The target is a HIT-type domain-containing protein from Thermoproteaceae.

Target sequence: MVKCYVCGFEEAEYKCPRCGRWVCRHDWAGRHCAACEATLCRICGERFSISTCAKCGRPVCEKCSVRRGLIRICKFCLESSVY

Starting nanobody, numbered sequentially along the chain: EVQLLESGGGEVQPGGSLRLSCAASGFTFSLGKVSWYRQAPGKQREWVSTIFVAGTTTYAESVKGRFTISRDNAKNTLYLQMSSLRAEDTAVYYCAALDWARLLLIYLGGRPSDYWGQGTLVTVKP

In silico complex, binder last:
């Protein structure tokens, strides 16, 4: 009997395909566990991040960032100033 | 410091409606995973509903079709719209949250606690 990795209280029912951890139904977001949703893009909240912003550190997806050589800069850092 | 404050509880007739609110302060950006729980006198705390980071909502079978969870990230406020209320819905209702930073800590192997409110009482008259 395995307890939910996210809450620690309920019996686990689902294995998250992204992280491999077992979670209860209350921490299962349909395709992934709630903890994996923390790796969602901090700009859109819809797509998983592929990198972090070199300026602010936010996890960002491809659509919410621009590649500059080996790094990525998020839309917020590009739009808020000369960056 | 994160604080959660529930409001909107009160007395209601069977079949009536109430809207609960949970106002959050101290969150850095926005609410992450947020849930409603309830506890009737002498019973264990029971999960009611969750809204996830991406907006997916889930409900306990006992409230499905009658309750609607929602949130306003700009106001850092969680709502629970309750309708078709029954005597068994009488309880103290609590909101609980993990902001994005705590969810990330869990992803990385940490074990932070949920934030919890102090509760708001809902009484459905007999």
């Amino acid at each position: 009997m395995v307890k939910c990795y996210v809450c620690g209280f309920e019996e686990a029912e689902y294995k998250c395909p992204r992280c491999g951890r077992w979670v209860c139904r209350h921490d299962w977001a349909g395709r992934h566990c709630a903890a994996c949703e923390a790796t969602l893009c901090r700009i859109c909240g819809e797509r998983f991040s592929i990198s972090t912003c070199a300026k602010c550190g936010r996890p960002v997806c491809e659509k919410c960032s621009v590649r500059r050589g080996l790094i990525r800069i998020c839309k917020f850092c590009l739009e808020s100033s000369v960056y | 410091e994160v604080q959660l404050l529930e409001s909107g509880g009160g007395e209601v007739q069977p079949g009536g409606s109430l809207r609960l609110s949970c106002a959050a302060s101290g969150f850095t950006f926005s609410l992450g995973k947020v849930s409603w729980y309830r506890q009737a006198p002498g019973k264990q705390r029971e999960w009611v509903s969750t809204i996830f980071v991406a907006g997916t909502t889930t409900y306990a079978e006992s409230v499905k079709g009658r309750f609607t969870i929602s949130r306003d990230n700009a106001k850092n406020t969680l709502y629970l719209q309750m309708s078709s209320l029954r005597a068994e819905d009488t309880a103290v209702y609590y909101c609980a949250a993990l902001d994005w930073a705590r969810l990330l800590l869990i992803y990385l192997g940490g074990r932070p606690s949920d934030y919890w409110g102090q509760g708001t009482l809902v009484t459905v008259k007999p």

Every structure described here, and every gain, loss or tie, is computed rather than measured.

The first design carries F52->L/Y107->D/R111->W, and the predicted effect is strongly negative. In the starting binder, F52 of CDR2 lies against the target's D27, W28, A29 and A34. In CDR3, Y107 covers target A35, C36 and T39, while R111 hydrogen-bonds to the backbone of target Y5. The variant has no reliable pose. Losing aromatic rings and putting a charge on a mostly nonpolar patch are plausible costs, but their shares cannot be separated. The starting nanobody remains the working design.

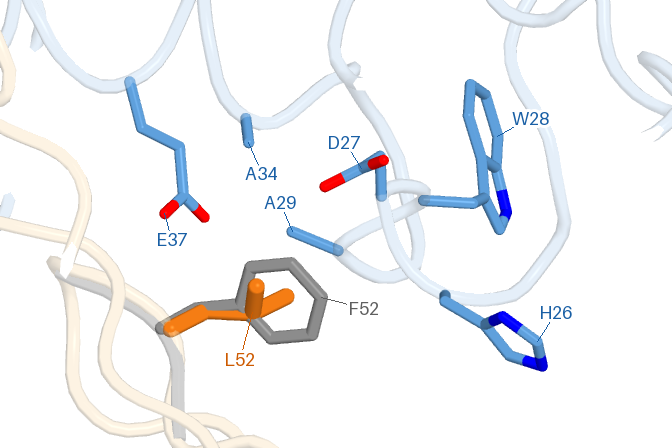
F52->L laid onto the earlier pose, with the old side chain gray, the new one orange and target residues, including D27, W28, A29 and A34, blue. In every panel, a dashed line is a polar contact in that particular model; the discussion ignores those that don't recur across predictions.

With T56->V/W100->E/I106->Y, the design ranks lower. T56 in CDR2 and W100 in CDR3 only graze the target beforehand, whereas I106 in CDR3 nestles against target Y5, V6 and A35 and makes a backbone hydrogen bond to Y5. A larger, more polar tyrosine may fit that spot poorly, though the variant cannot be placed well enough to single out one swap.

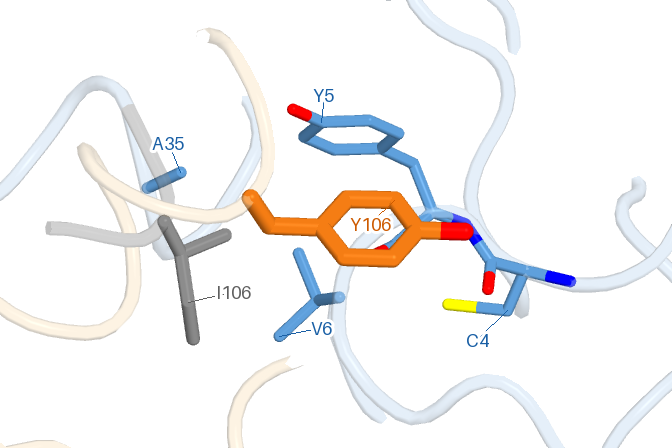
I106->Y laid onto the earlier pose, beside target Y5, V6 and A35.

The CDR3 pair L104->F/R111->Y is predicted to impair binding. L104 has no lasting contact to lose, but R111 rests on target Y5 and hydrogen-bonds to its backbone. Tyrosine lacks arginine's flexible reach and charged tip, which makes position 111 the likelier cause. This is an inference, since the new contacts are uncertain.

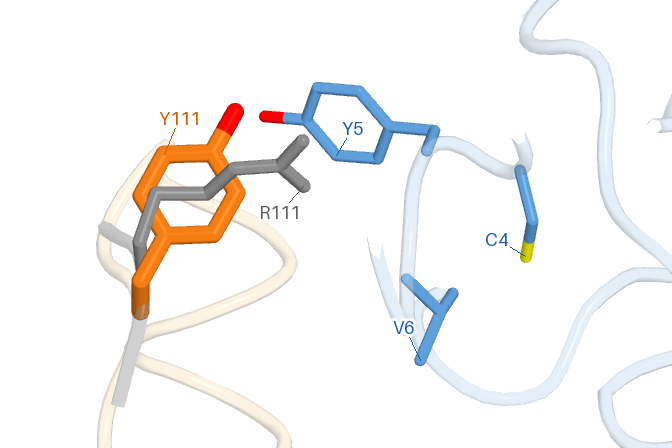
R111->Y with target C4, Y5 and V6.

Next comes L103->H/R111->S, also in CDR3, and its predicted effect is negative. L103 originally sits on target A34 and A38, whose methyl groups offer a polar histidine nothing to bond with. Serine at 111 is probably too short to reach the backbone of target Y5. No dependable pose emerges, and either swap could be responsible.

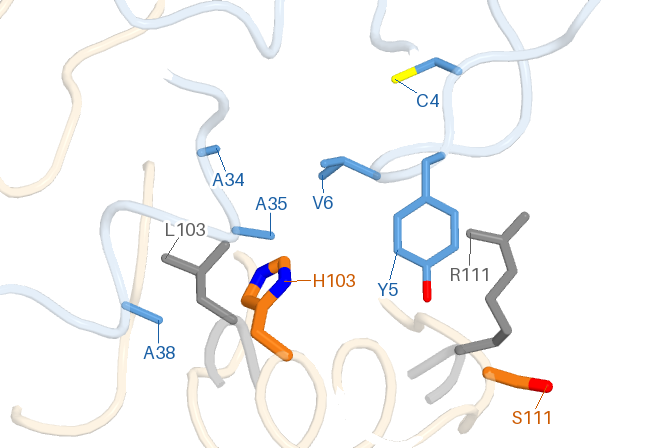
L103->H/R111->S laid onto the earlier pose, near target Y5, V6, A34 and A38.

On its own, W100->F leaves the ranking about the same. The tryptophan only brushes target A38 and R42, while the phenylalanine settles against A38 and P59. The binder's G109 also gains a backbone hydrogen bond to target Y5. Added contacts evidently need not add up to a better design, and the swap is not kept.

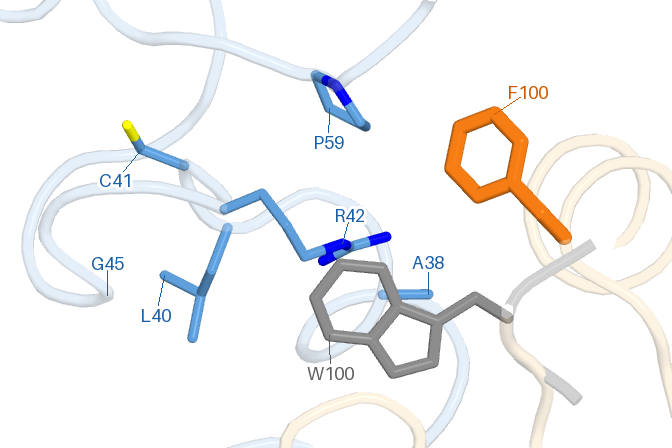
W100->F among target A38, R42 and P59.

For F29->Q/W100->D, the predicted effect is neutral. Binder position 29, in CDR1, makes no steady contact with either side chain. D100 forms a salt bridge with target R42, but the binder's V53 loses its backbone hydrogen bond to target E37. The gain and loss may cancel, and the working design is still the starting one.

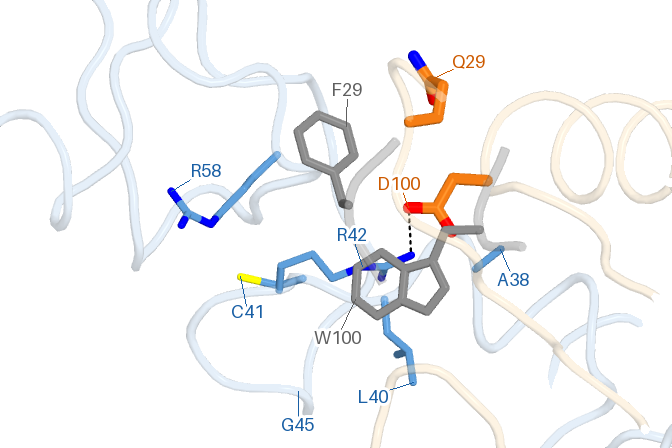
W100->D and F29->Q, with target A38, R42 and R58 among the residues drawn.

The combination L103->I/Y107->R is predicted to improve binding and becomes the working design. The binder shifts: residue 103 moves from target A34 and A38 to V6, and R107 leaves the tyrosine's patch to lean on target Y5 and hydrogen-bond with it. CDR2 engages more closely, with F52 touching target E37, G55 making a backbone hydrogen bond to it and T56 meeting target A29. These gains seem to outweigh contacts lost by the binder's I106 and R111, but neither swap can be credited alone.

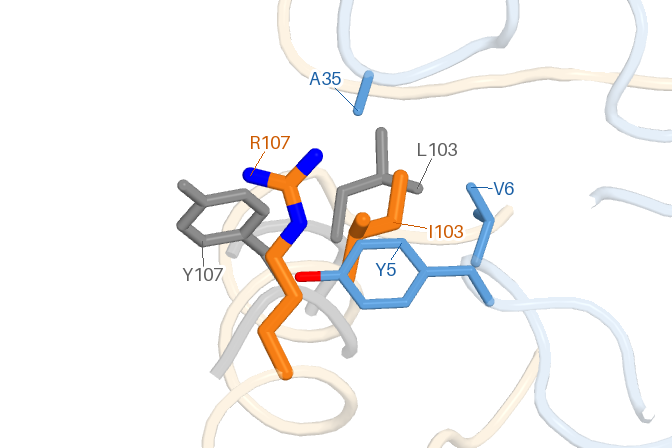
Y107->R and L103->I near target Y5, V6 and A35, with the old binder laid onto the new pose.

Adding L98->R in CDR3 makes no appreciable difference to predicted binding. The leucine has no stable partner on the target, and the arginine only skims target C7 and D27. Opposite charges come near each other without forming a salt bridge in this pose, which may explain the tie. L98 stays.

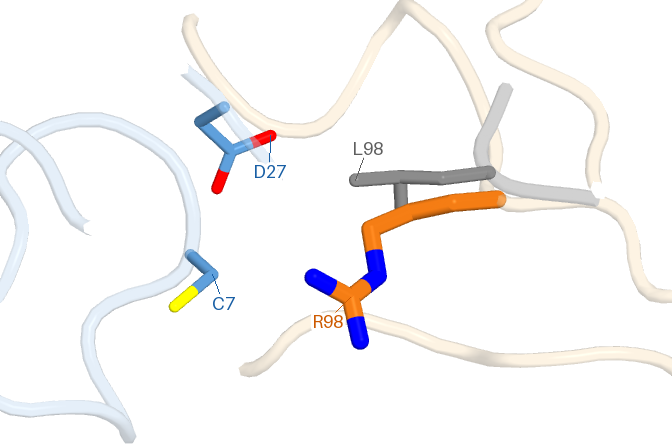
L98->R beside target C7 and D27.

When W100->F is made in this working design, it ranks about level. Here the tryptophan lies against target A35 and A38. Phenylalanine keeps the A38 contact, and the binder's P112 picks up target C7. This looks like an even exchange of nonpolar surface, and W100 is retained.

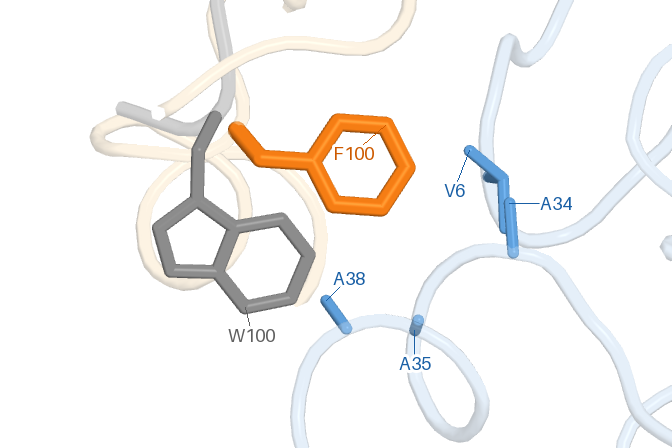
W100->F with target V6, A34, A35 and A38.

The CDR1 swap K33->Q has a negative predicted effect. Lysine forms a salt bridge with target D27 and a hydrogen bond to the backbone of target H26, while neutral glutamine manages only a hydrogen bond to D27. The pose also shifts, and although the binder's V53 reaches target R42, both V53 and A54 lose their backbone hydrogen bonds to target E37. This single swap suggests that the charge pair helps hold neighboring CDR2 in place.

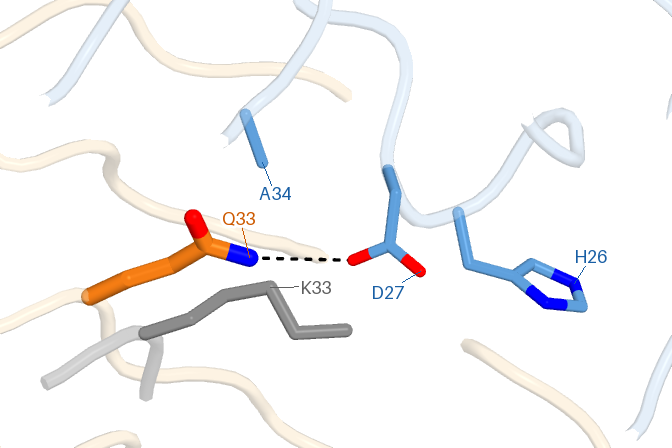
K33->Q next to target H26, D27 and A34.

A design with W100->F/A101->S/R107->Y ranks higher, and all three swaps are carried forward. In a shifted pose, F100 fits against target V6, A34 and A35, while residue 101 still has no steady contact. The restored Y107 lies across target C19, A35 and C36, makes backbone hydrogen bonds to Y5 and R21, and bonds to the backbone of C36. The binder's I106, G109 and R111 also gain hydrogen bonds to target Y5. The rings plausibly suit this nonpolar surface, although the contribution of each swap is not isolated.

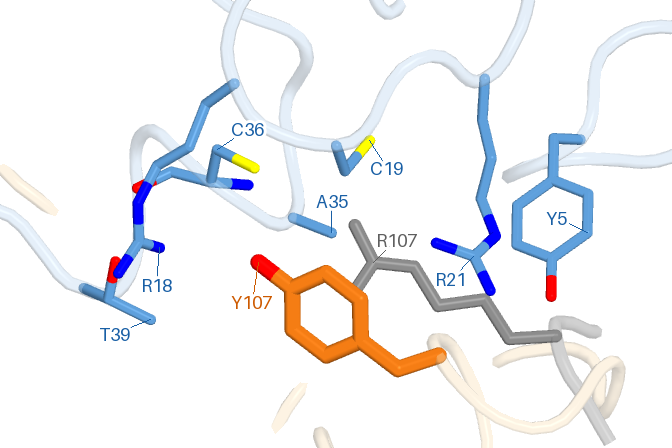
R107->Y among target Y5, C19, R21, A35 and C36, with the old binder laid onto the new pose.

The set A54->G/T56->R/Y107->L is predicted to impair binding severely. In the working design, CDR2 holds target E37 through backbone hydrogen bonds and the T56 side chain. Afterward, G54 hardly reaches E37, R56 engages only target A29, and the binder's F52, V53 and G55 all lose their E37 contacts. Meanwhile, L107 trades the tyrosine's broad footprint for a contact with target T39. Both loops give up much of their grip, which probably accounts for the size of the drop.

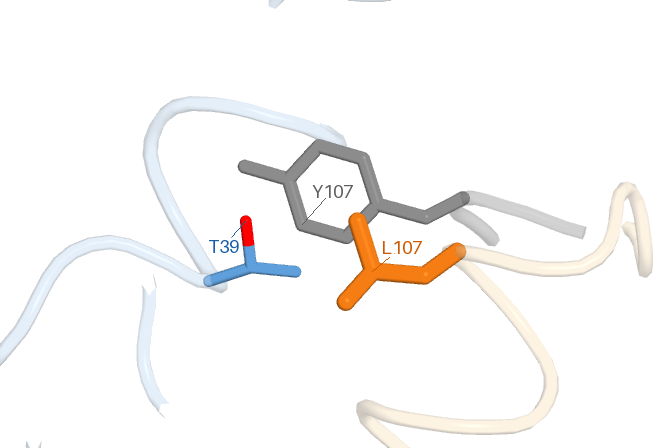
Y107->L beside target T39, with the old binder laid onto the new pose.

With F52->V/A54->M/Y107->R, the design ranks far lower, and no trustworthy pose is found. Valine is unlikely to span the surface that F52 covers, including target W28, A29 and A34, and methionine may crowd the place of A54 beside target E37 and R42. Arginine at 107 was part of an earlier gain, so it cannot be assumed to cause this loss by itself.

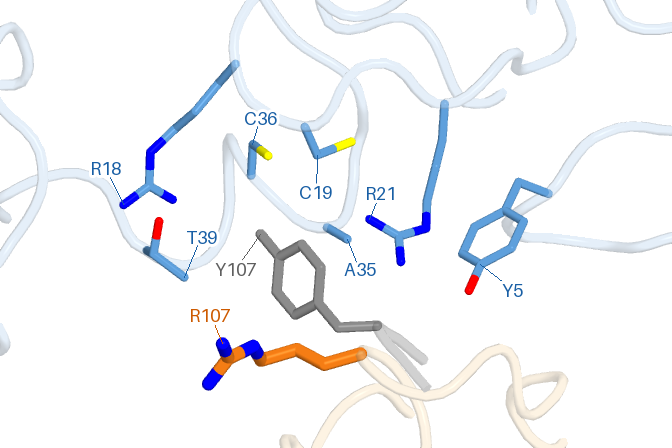
Y107->R laid onto the earlier pose, near target Y5, C19, R21, A35 and C36.

Taken alone, T56->R has a strongly negative predicted effect. Threonine tucks against target A29 and E37 and hydrogen-bonds to E37 through both backbone and side chain. An arginine might seem a natural partner for glutamate, yet this variant has no convincing placement. The likely lesson is that a short hydroxyl-bearing side chain fits here, and that complementary charge cannot make up for excess length.

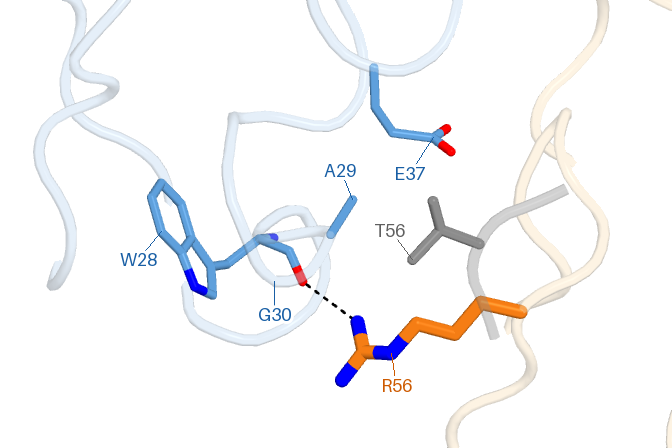
T56->R with target W28, A29, G30 and E37.

Applied to the current working design, L98->R is predicted to improve binding, and it is kept. Where leucine just grazes target V6 and D27, arginine lies along C7 and forms a salt bridge with D27. The binder's Y107 adds a contact with target R21, while I106 loses its backbone hydrogen bond to target Y5. The same swap was neutral earlier, so the intervening change of pose has probably brought D27 within reach. A swap's value depends on the design that receives it.

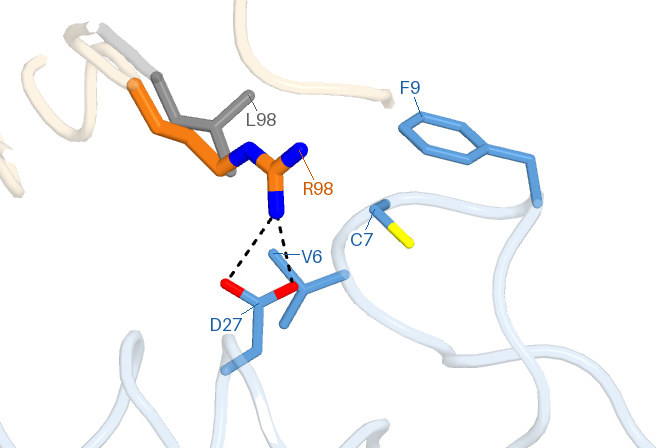
L98->R among target V6, C7, F9 and D27.

The pair G55->R/F100->I ranks much lower. R55 in CDR2 preserves the backbone hydrogen bond to target E37, but I100 makes only glancing contact with target V6, A34 and A35, where the ring sat snugly. The binder's Y107 also lets go of target C19 and R21. Poorer filling at 100 may loosen CDR3, though replacing a flexible glycine could carry a cost that the contacts do not show.

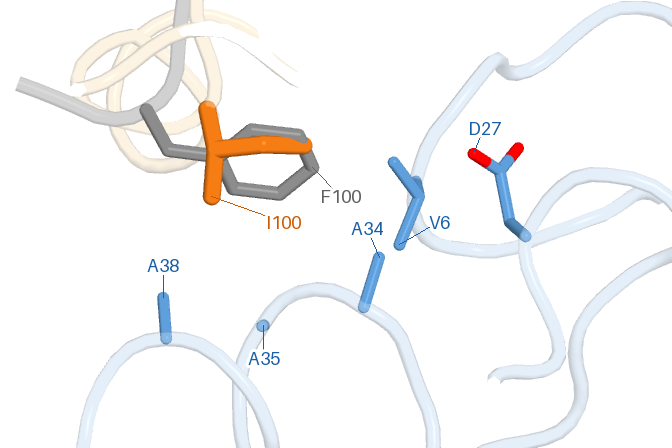
F100->I near target V6, A34, A35 and A38.

For V53->A/Y107->L, the predicted effect is negative. A53 keeps the valine's contacts with target E37 and A38. L107 retains the backbone hydrogen bonds to target Y5 and R21 but no longer covers C19, R21, A35 and C36, which suggests that the broad ring itself matters. The binder's T56 also loses part of its hold on target E37, so the cost may be shared between the loops.

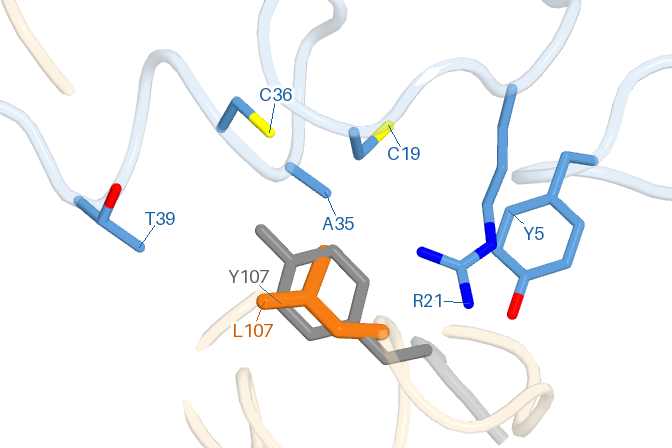
Y107->L with target Y5, C19, R21, A35 and C36.

Introducing V53->F/T56->M/R111->M is predicted to impair binding sharply. Two swaps add bulk where CDR2 closes around target E37, and one of them removes the threonine hydroxyl. M111 cannot reproduce the arginine's side-chain hydrogen bond to the backbone of target Y5. All are reasonable explanations, but the pose is too uncertain to choose among them.

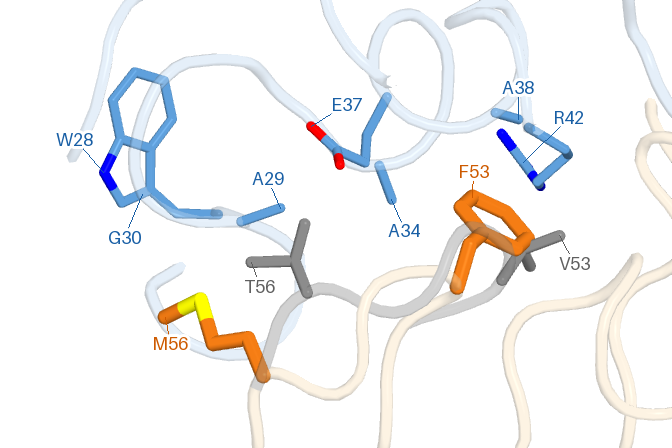
V53->F/T56->M laid onto the earlier pose, around target A29, E37, A38 and R42.

The CDR3 swaps F100->W/G109->W send the design far lower in the ranking. W100 still meets target V6, A34 and A35, whereas W109 loses the glycine's backbone hydrogen bond to target Y5 and finds no replacement. The binder's I103 slips off target A35, and Y107 off target C19 and R21. Since tryptophan and phenylalanine at 100 ranked alike in earlier designs, distortion of the loop at 109 is the more probable cause.

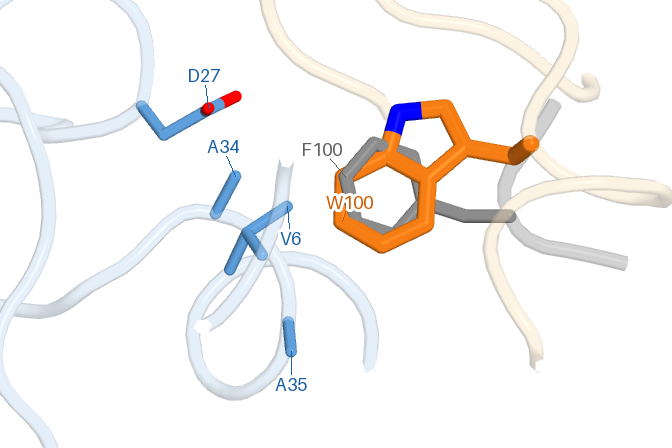
F100->W beside target V6, D27, A34 and A35.

The best design overall carries L98->R/W100->F/A101->S/L103->I relative to the start, with tyrosine back at 107. It ranks far higher than the starting nanobody, and its interface is predicted with confidence.

Its sequence: EVQLLESGGGEVQPGGSLRLSCAASGFTFSLGKVSWYRQAPGKQREWVSTIFVAGTTTYAESVKGRFTISRDNAKNTLYLQMSSLRAEDTAVYYCAARDFSRILLIYLGGRPSDYWGQGTLVTVKP

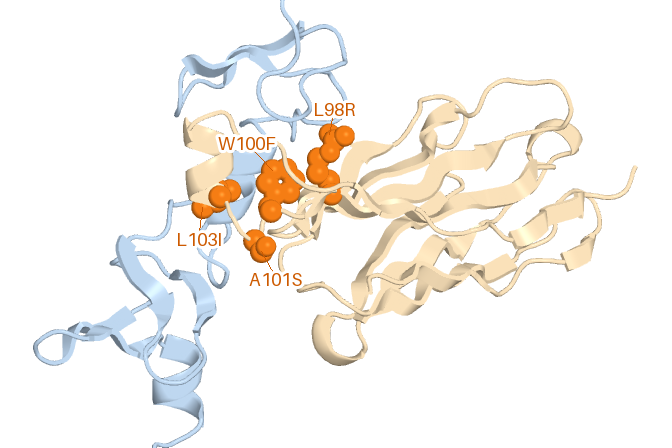
The whole final complex, with the target pale blue, the binder pale orange and the side chains that differ from the start as orange spheres.

Against this target, the predictions favor a compact CDR2 wrapped around the target's E37. Binder residues 53 to 56 supply backbone hydrogen bonds, with small side chains at 54 and 55 and a threonine at 56, while aromatic F52 covers the adjoining surface. They also favor positive charge facing target D27, from K33 and, when the pose allows, R98. Framework W47 rests on the neighboring target H26. The preferences at 33, 56 and 98 have the clearest support, because single swaps isolate them.

In CDR3, the favored arrangement has an aromatic ring at 100 over target V6, A34 and A35, a nonpolar I103 beside it, and Y107 across target C19, R21, A35 and C36. G109 and R111 tie the loop to target Y5 through hydrogen bonds. The predictions argue against removing the charge at 33 or putting a long side chain at 56. Less directly, from combined swaps, they also discourage replacing the rings at 52, 100 or 107 with aliphatic side chains, adding bulk at 109 and giving up the arginine at 111.